Fitting a nanobody to the ATP synthase epsilon chain

A protein surface built from beta strands poses an awkward chemical problem when greasy and charged side chains lie together, since a binder must cover the first kind without stranding the second away from water. This site on the ATP synthase epsilon chain from Planctomycetota was such a surface, with isoleucines, valines and a phenylalanine set among arginines, glutamates and a lysine. Nothing was measured in a laboratory: every structure and effect was a computational prediction.

The target sequence was: MAGLRCIVVTPERKVLEETADAVTVPLPDGELGIYPLHAPLIGRLGAGELRVRQGEKLRRFYVEGGFVEVLNDVVSVVTTRALTVRELAPDVLHQQLEQVIQTRAAGDEAIAERNAQAARLRAMLRIARRGE

The starting nanobody was: QVQLVESGGGLVQAGGSLRLSCAASGFTSRILVMGWYRQAPGKQRELVAAINKDGNTLYADFVKGRFTISRGNAKNTVYLQMNSLSVEDTAVYYCATLAEDRGTSDFDLYWGQGTQVTVSS

Folding the sequences together gives this model.
Amino acid sequence: MAGLRCIVVTPERKVLEETADAVTVPLPDGELGIYPLHAPLIGRLGAGELRVRQGEKLRRFYVEGGFVEVLNDVVSVVTTRALTVRELAPDVLHQQLEQVIQTRAAGDEAIAERNAQAARLRAMLRIARRGE
Amino acid sequence: QVQLVESGGGLVQAGGSLRLSCAASGFTSRILVMGWYRQAPGKQRELVAAINKDGNTLYADFVKGRFTISRGNAKNTVYLQMNSLSVEDTAVYYCATLAEDRGTSDFDLYWGQGTQVTVSS
Repeated sequence: MAGLRCIVVTPERKVLEETADAVTVPLPDGELGIYPLHAPLIGRLGAGELRVRQGEKLRRFYVEGGFVEVLNDVVSVVTTRALTVRELAPDVLHQQLEQVIQTRAAGDEAIAERNAQAARLRAMLRIARRGE
Repeated sequence: QVQLVESGGGLVQAGGSLRLSCAASGFTSRILVMGWYRQAPGKQRELVAAINKDGNTLYADFVKGRFTISRGNAKNTVYLQMNSLSVEDTAVYYCATLAEDRGTSDFDLYWGQGTQVTVSS
């Protein structure tokens, strides 16, 4: 079985370095599925679910922006944050989202930051609900 | 041991330019990607630009053509030319590289200490 080498890193640690059959990464406006012999690319990583498939195993992570590189069957995900489904607590995330939505922000930059934070929390909640 | 040293930061007036440099040393054989991130006070660290070993580049949307990332031929050096700077560009800028660890042949992410860029109005 031909495979990928999947590398996931944050500024704090290497989260994963393993072989994989396929990797799905979040983009700002969708998802990208990566299989062996994928064409070279470097692309902007969105906030959302990273999936790493190895046979019957499927690993899921929330990732929070950065970039992805694919070259010679090496998939490199460099992100500021990577969380497992176990690290995503739905009740806490829901409470945090309610607080962010109720925050008063003045000015275009502050409003954009509040909206970005809410979007990240919504993405985490979607992943937490899927992860069983 | 792997080291990244940034330089070129400082104080600049809005509309001005700065050129950041990052020199990487201590790597054995393979650097996959080099890039620049920034972090303003109270904000998350965010990607600015990245370049891989083949010269392919990626820029964040907020760059809007103002910045250019490039690689030097020697010493695994990366540059960030920043033009048309505004107050919103004020941040600590970090060089980062995804590279092979000499001892394990695994890849890891390495960060510099950062260089301050301050844009005054």

Numbering ran sequentially along each chain, not by an antibody scheme. All changes were made in the binder, and each mutant was built from and compared with the best design so far, called the template.

The first mutant changed leucine 32 to phenylalanine in CDR1 and leucine 109 to glutamine in CDR3. Leu32 had only grazed target Glu69 and Ser76, while Leu109 had rested on target Val9 and Val78. Predicted binding was far worse than the template's. No reliable pose emerged, but a polar amide would plausibly suit two valines poorly, and the new ring may also have been too bulky.

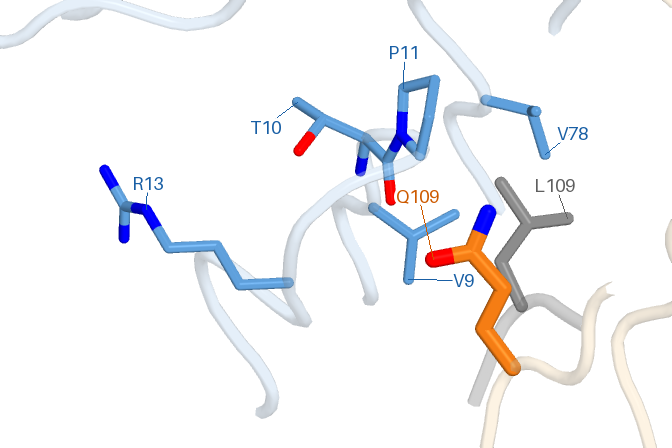
Leucine 109 to glutamine beside target Val9 and Val78, with the old side chain gray, the new one orange and target residues blue. Here and below, any dashes link polar atoms that lie close in one sampled model; the text counts only contacts that most of the models share.

The second mutant combined valine 33 to phenylalanine, aspartate 106 to asparagine and leucine 109 to serine. Val33 in CDR1 had lain against target Phe67 and Glu69, Asp106 in CDR3 had formed salt bridges with target Arg5 and Lys14, and Leu109 had covered the two target valines. Together the changes were predicted to impair binding severely. The complex could not be modelled with confidence, leaving crowding, lost charge and lost hydrophobic contact all as possible causes.

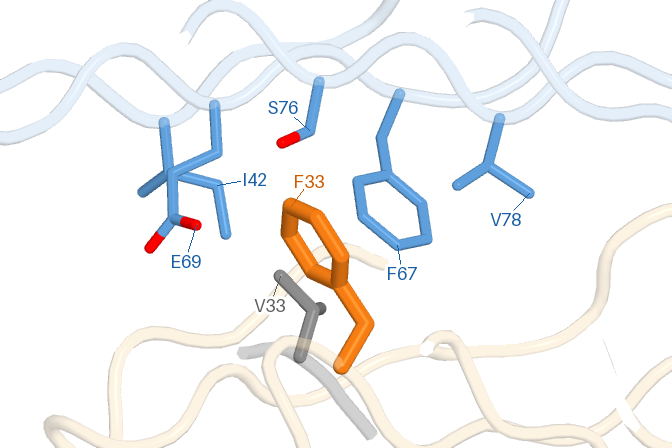
Valine 33 to phenylalanine near target Ile42, Phe67 and Glu69.

In CDR2, asparagine 56 to arginine was paired with leucine 58 to valine. Asn56 had scarcely reached target Ile42, whereas Leu58 had covered target Ile42, Gly43, Arg44 and Phe67. The predicted affinity far exceeded the template's, and this mutant became the new template. Arg56 lay along target Pro40, Leu41 and Ile42, and Val58 kept the leucine's partners, although binder Leu109 lost its packing against target Val78. The arginine's longer reach was the likeliest benefit, but neither change was tested alone.

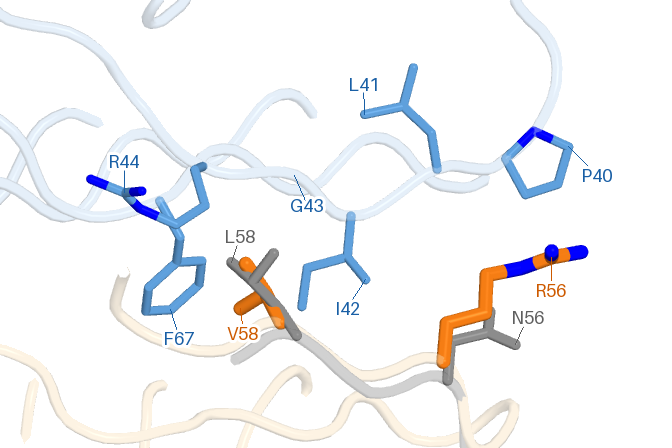
Leucine 58 to valine and asparagine 56 to arginine, with target Pro40 through Arg44 and Phe67.

Next came aspartate 54 to lysine, arginine 56 to threonine and serine 105 to proline. Asp54 in CDR2 had touched target Leu71, Arg56 had spanned target Pro40 to Ile42, and Ser105 in CDR3 had made a backbone hydrogen bond to target Arg5. The binder was expected to bind less tightly. Pro105 kept that bond, but Thr56 reached only Ile42 and Lys54 merely brushed Pro40 and Leu71, which suggested that CDR2 had lost useful packing.

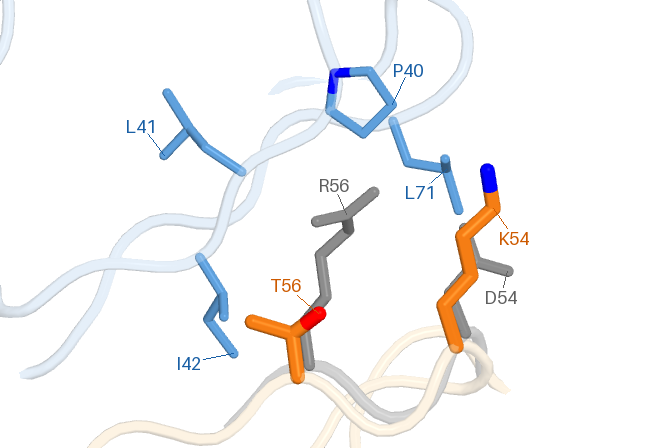
Arginine 56 to threonine and aspartate 54 to lysine, with target Pro40, Ile42 and Leu71.

Another mutant carried threonine 57 to aspartate, leucine 98 to methionine and aspartate 108 to tyrosine. In the template these residues had made only glancing contacts: Thr57 with target Ile42, Leu98 with target Ser76 and Val78, and Asp108 with target Lys14. The modelled binder ended up binding far worse. Met98 settled against target Ile7, Val9 and Ser76 while the other two stayed peripheral, so the contacts did not explain the loss.

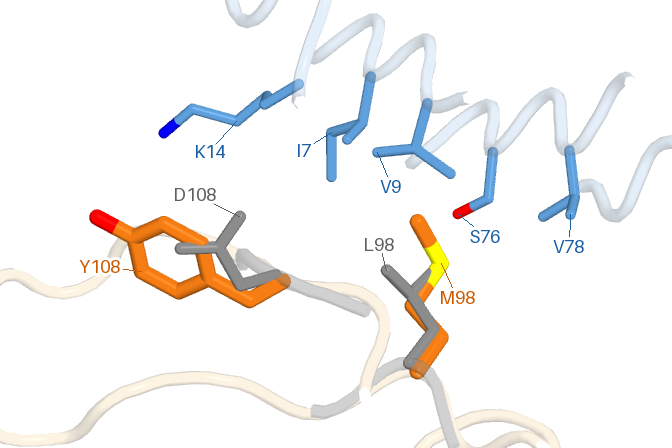
Leucine 98 to methionine and aspartate 108 to tyrosine, with target Ile7, Val9, Lys14 and Ser76.

Arginine 56 to lysine was then combined with valine 58 to leucine and aspartate 106 to leucine. The CDR2 pair had covered target Pro40 through Arg44 and Phe67, and Asp106 had paired with target Arg5 and Lys14. Computed binding was worse than the template's. Leu58 kept the valine's contacts, but Lys56 hardly met target Ile42, Leu106 touched only target Glu17, and binder Leu47 lost target Gly66. Positive charge alone apparently could not reproduce the arginine's packing, though the missing salt bridges may also have mattered.

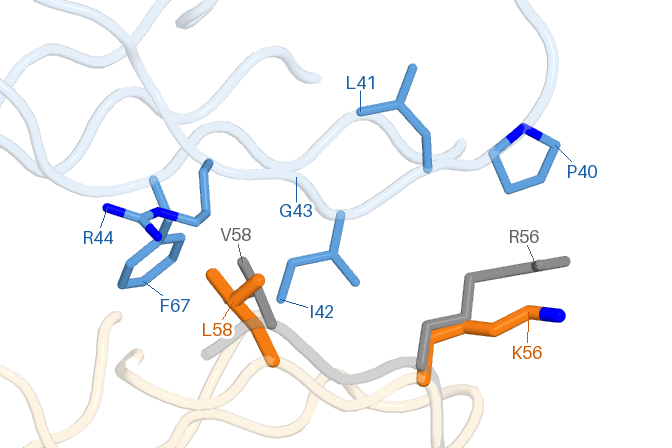
Valine 58 to leucine and arginine 56 to lysine, with target Pro40, Ile42, Arg44 and Phe67.

Aspartate 54 to glycine and arginine 56 to isoleucine altered the residues that had met target Leu71 and target Pro40 to Ile42, respectively. The pair was predicted to impair binding. Gly54 made no lasting contact, and Ile56 retained Pro40 and Ile42 but missed Leu41. The shorter residues probably covered this edge of the site less well.

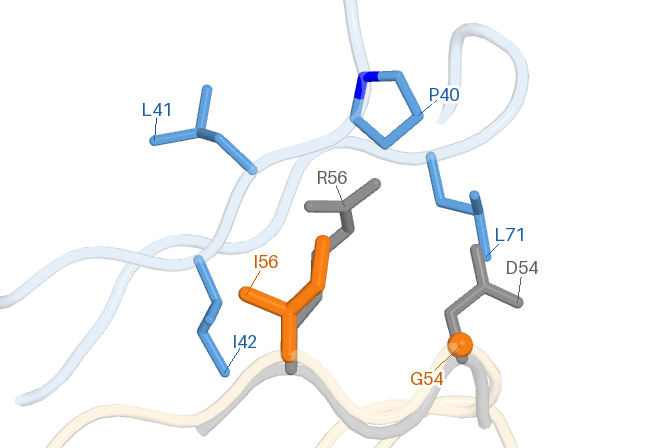
Arginine 56 to isoleucine and aspartate 54 to glycine, with target Pro40, Leu41, Ile42 and Leu71.

The next changes were threonine 28 to serine, glutamate 100 to arginine and phenylalanine 107 to tyrosine. Only Phe107, in CDR3, had engaged the target steadily, lying on its Arg5 and Ile7 and making backbone hydrogen bonds to its Lys14 and Glu17. The predicted affinity roughly equalled the template's. Tyr107 kept those contacts and added packing against Glu17, Ser28 stayed clear, and Arg100 approached the like charge of target Arg5. Either all were harmless, or a small gain and a small repulsion cancelled.

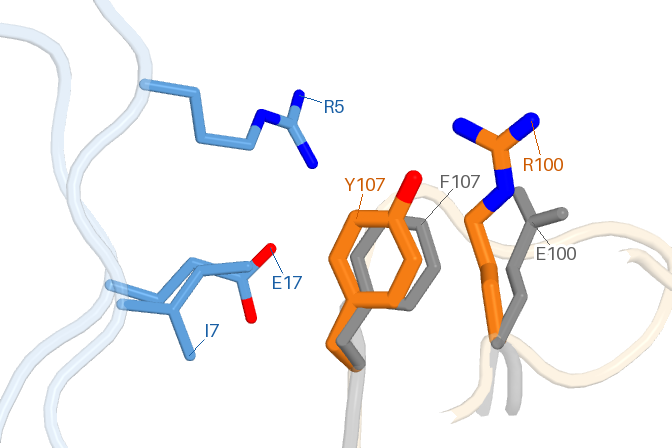
Phenylalanine 107 to tyrosine and glutamate 100 to arginine, with target Arg5, Ile7 and Glu17.

Threonine 57 to valine and valine 58 to leucine accompanied phenylalanine 107 to arginine. Thr57 had skimmed target Ile42, Val58 had covered the target's Ile42 and Phe67 patch, and Phe107 had lain on target Arg5 and Ile7. The binder was expected to bind about as tightly as before. Val57 made no steady contact, and Leu58 held the same patch. Arg107 lay against target Ile7 and Val74, kept the backbone bond to Lys14, formed a salt bridge with Glu69, and hydrogen bonded to Ser76 and the Leu71 backbone. Other contacts appeared at target Ile42 and Thr80, but binder Asn52 lost target Glu69 and binder Ala50 lost target Phe67, so gains seemed to offset losses.

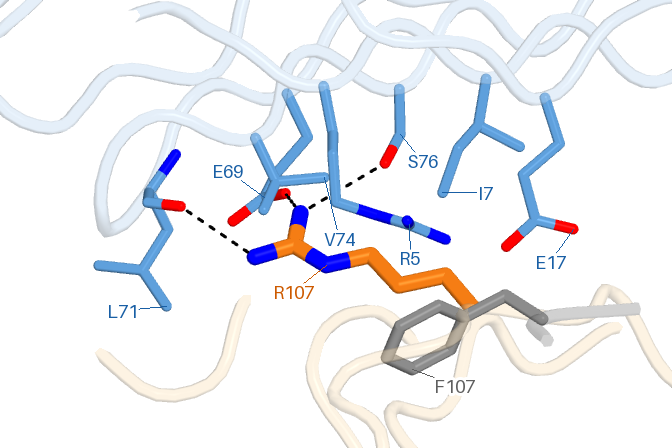
Phenylalanine 107 to arginine among target Ile7, Glu69, Leu71, Val74 and Ser76.

Alanine 50 to phenylalanine was tried with phenylalanine 107 to glutamate. Ala50 in CDR2 had sat against target Phe67, and Phe107 against target Arg5 and Ile7. In the prediction, the binder ended up binding far worse, with no dependable pose. A ring may not have fitted where a methyl group had, and a carboxylate may have been unwelcome near target Ile7 and Glu17.

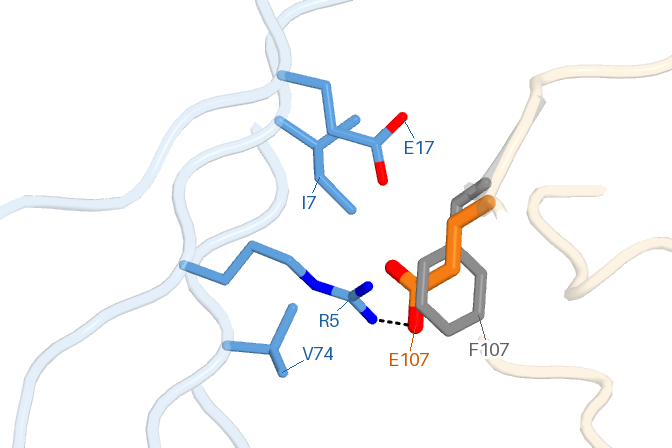
Phenylalanine 107 to glutamate near target Arg5, Ile7, Glu17 and Val74.

Valine 58 to serine came with aspartate 108 to asparagine. Val58 had contacted target Ile42, Gly43, Arg44 and Phe67, while Asp108 had just reached target Lys14. Predicted binding fell below the template's. Asn108 remained marginal, but Ser58 lost Arg44 and Phe67, suggesting that a small polar side chain could not cover this patch.

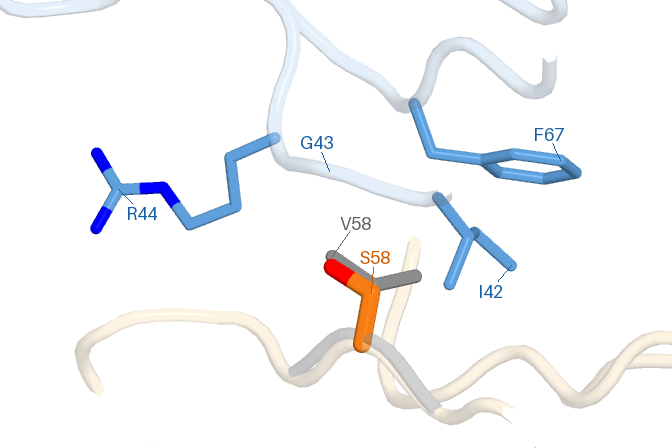
Valine 58 to serine beside target Ile42, Gly43, Arg44 and Phe67.

Within CDR3, serine 105 to proline joined phenylalanine 107 to leucine and aspartate 108 to phenylalanine. This stretch had run along target Arg5, Ile7, Lys14 and Glu17. The changes were predicted to weaken binding. Pro105 kept its backbone bond and Phe108 leaned on target Lys14, while Leu107 held the old contacts except the backbone bond to target Glu17. A poorer alignment of the loop with the target strand was one possible cause.

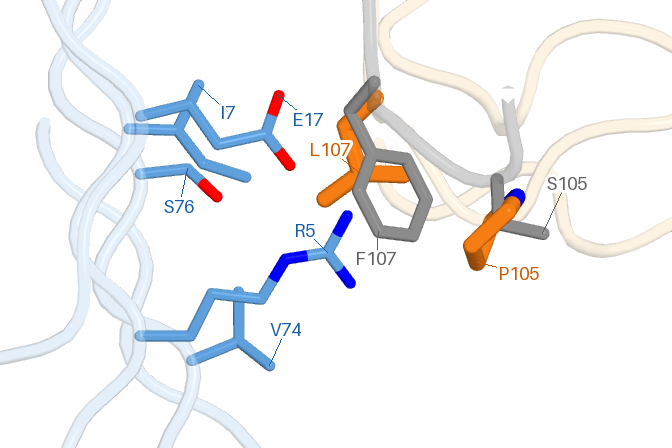
Phenylalanine 107 to leucine and serine 105 to proline, with target Arg5, Ile7 and Glu17.

A further mutant combined asparagine 52 to valine, valine 58 to serine and aspartate 108 to tryptophan. Asn52 in CDR2 had hydrogen bonded to target Glu69, Val58 had covered the patch around target Phe67, and Asp108 had grazed target Lys14. The computed affinity trailed the template's by a wide margin, and the binder could not be placed reliably. Valine's side chain cannot form a hydrogen bond, which may have compounded any cost of Ser58 or the bulky tryptophan.

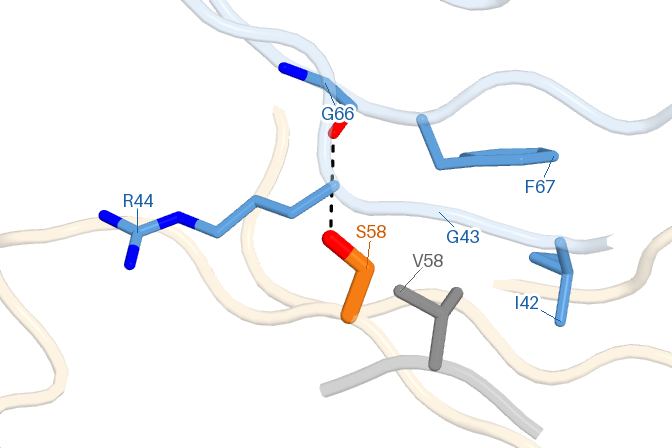
Valine 58 to serine near target Ile42, Arg44, Gly66 and Phe67.

Tyrosine 59 to phenylalanine was paired with aspartate 106 to phenylalanine. Tyr59 had lightly touched target Arg44, and Asp106 had bridged target Arg5 and Lys14 while lying near the like charge of target Glu17. The binder was expected to bind about as tightly as the template. Phe59 stayed peripheral, and Phe106 rested on Glu17 without the salt bridges. Those bridges therefore seemed dispensable, perhaps because the repulsion disappeared with them.

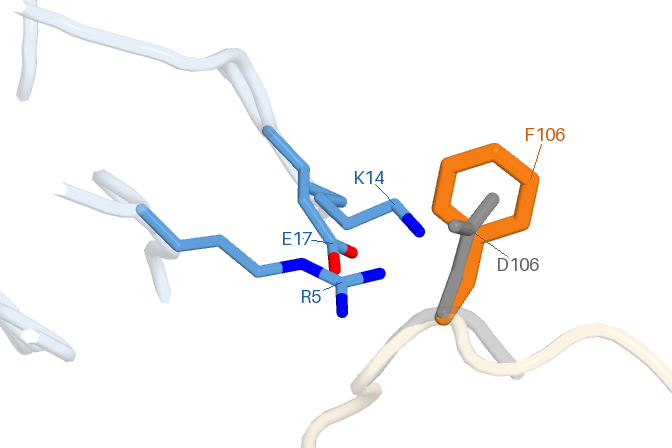
Aspartate 106 to phenylalanine among target Arg5, Lys14 and Glu17.

Aspartate 54 to phenylalanine and valine 58 to tyrosine placed rings in CDR2, where the old residues had met target Leu71 and the patch around target Ile42. The modelled binder ended up binding worse. Phe54 still touched Leu71, Tyr58 exchanged target Gly43 for Gly66, and binder Asp106 lost its bridge to target Lys14. The larger side chains may have shifted the binder on the surface.

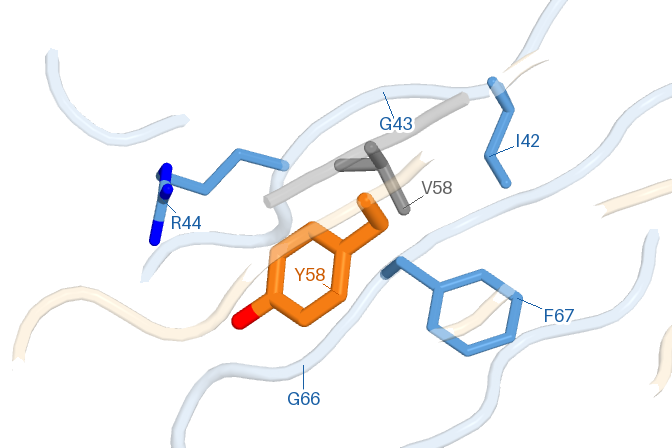
Valine 58 to tyrosine beside target Ile42, Gly43, Arg44, Gly66 and Phe67.

Aspartate 108 to serine came with leucine 109 to tryptophan. Asp108 had brushed target Lys14, and Leu109 had rested on target Val9. Predicted binding was far poorer than the template's. Ser108 stayed marginal, Trp109 reached target Val9, Phe67 and Val78, and binder Tyr37 also met Phe67. However, binder Asn52 lost its packing on target Glu69 and binder Asp106 its bridge to Lys14, so the indole may have gained its contacts by disturbing the wider fit.

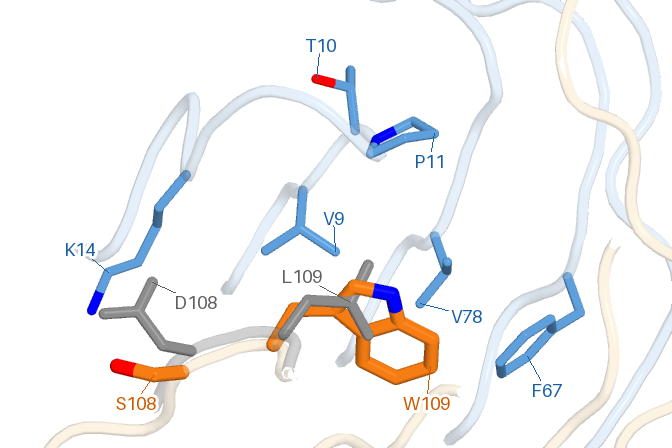
Leucine 109 to tryptophan and aspartate 108 to serine, with target Val9, Lys14, Phe67 and Val78.

Alanine 50 to methionine, asparagine 52 to histidine and arginine 56 to isoleucine replaced residues that had contacted target Phe67, Glu69 and Pro40 to Ile42, respectively. The set was predicted to impair binding greatly. No trustworthy pose was available, but crowding by Met50 and His52 was plausible, on top of the loss of the arginine.

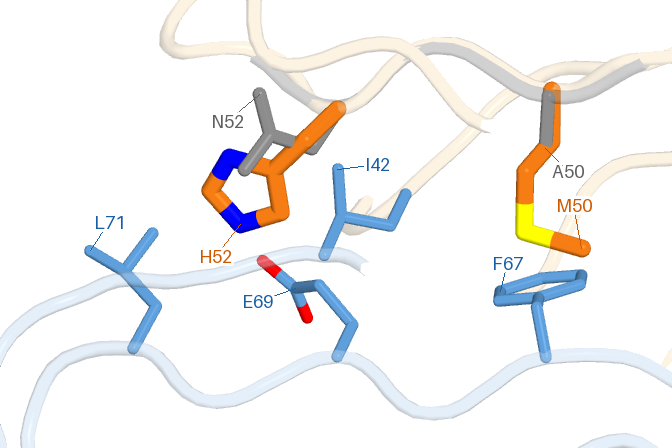
Alanine 50 to methionine and asparagine 52 to histidine, laid onto the template's pose, with target Ile42, Phe67, Glu69 and Leu71.

Aspartate 54 to leucine was combined with phenylalanine 107 to tyrosine and aspartate 108 to asparagine. Asp54 had touched target Leu71, Phe107 had lain on target Arg5 and Ile7, and Asp108 had skimmed target Lys14. The predicted affinity exceeded the template's, and all three changes were kept. Leu54 reached both target Pro40 and Leu71, binder Arg56 gained a hydrogen bond to the Pro40 backbone, and Tyr107 added packing on target Glu17. Asn108 stayed marginal, and binder Asp106 lost its bridge to Lys14. Because Tyr107 and Asn108 had each appeared in mutants that brought no gain, the leucine's fit against two nonpolar residues was the likeliest explanation, though it was never isolated.

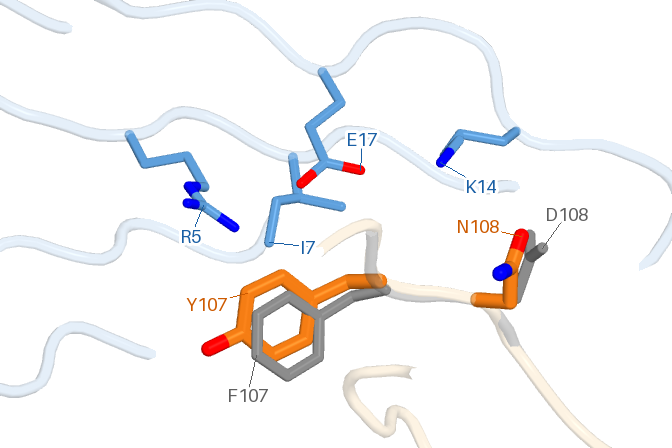
Phenylalanine 107 to tyrosine and aspartate 108 to asparagine, with target Arg5, Ile7, Lys14 and Glu17.

This mutant was the best overall, differing from the start by Leu54, Arg56, Val58, Tyr107 and Asn108. It was predicted to bind far better than the starting nanobody, with moderate confidence in the modelled interface.

Its sequence was: QVQLVESGGGLVQAGGSLRLSCAASGFTSRILVMGWYRQAPGKQRELVAAINKLGRTVYADFVKGRFTISRGNAKNTVYLQMNSLSVEDTAVYYCATLAEDRGTSDYNLYWGQGTQVTVSS

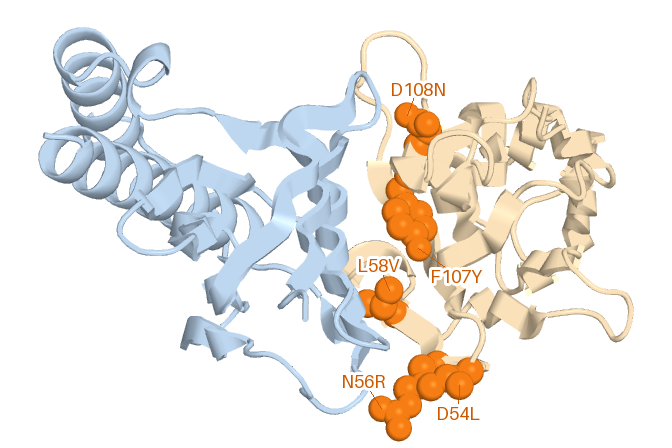
The whole final complex, with the target pale blue, the binder pale orange and side chains that differ from the start as orange spheres.

Taken together, the predictions favored a CDR2 that covered the target from Pro40 to Arg44 and reached its Leu71. On the binder this meant leucine at 54, a long arginine at 56 and a medium aliphatic side chain, valine or probably leucine, at 58. They also favored keeping compact Val33 and Ala50 against target Phe67, and Asn52 as a hydrogen bond partner for target Glu69. In CDR3 they favored Leu109 on target Val9 and an aromatic residue at 107, with backbone bonds to target Lys14 and Glu17, although arginine was tolerated there in one combination. Framework residues Leu47, Asp61 and Trp111, never varied, completed the interface at target Phe67, Arg44 and Pro11.

Since every mutant carried several changes, the cautions remained inferences. The predictions disfavored mutants with bulk at binder positions 33 or 50, replacements of Asn52 or Arg56, serine or tyrosine at 58, glutamate at 107, and polar or very large residues at 109. On the whole they favored well-sized nonpolar contacts and intact hydrogen bonds over keeping the salt bridges to target Arg5 and Lys14.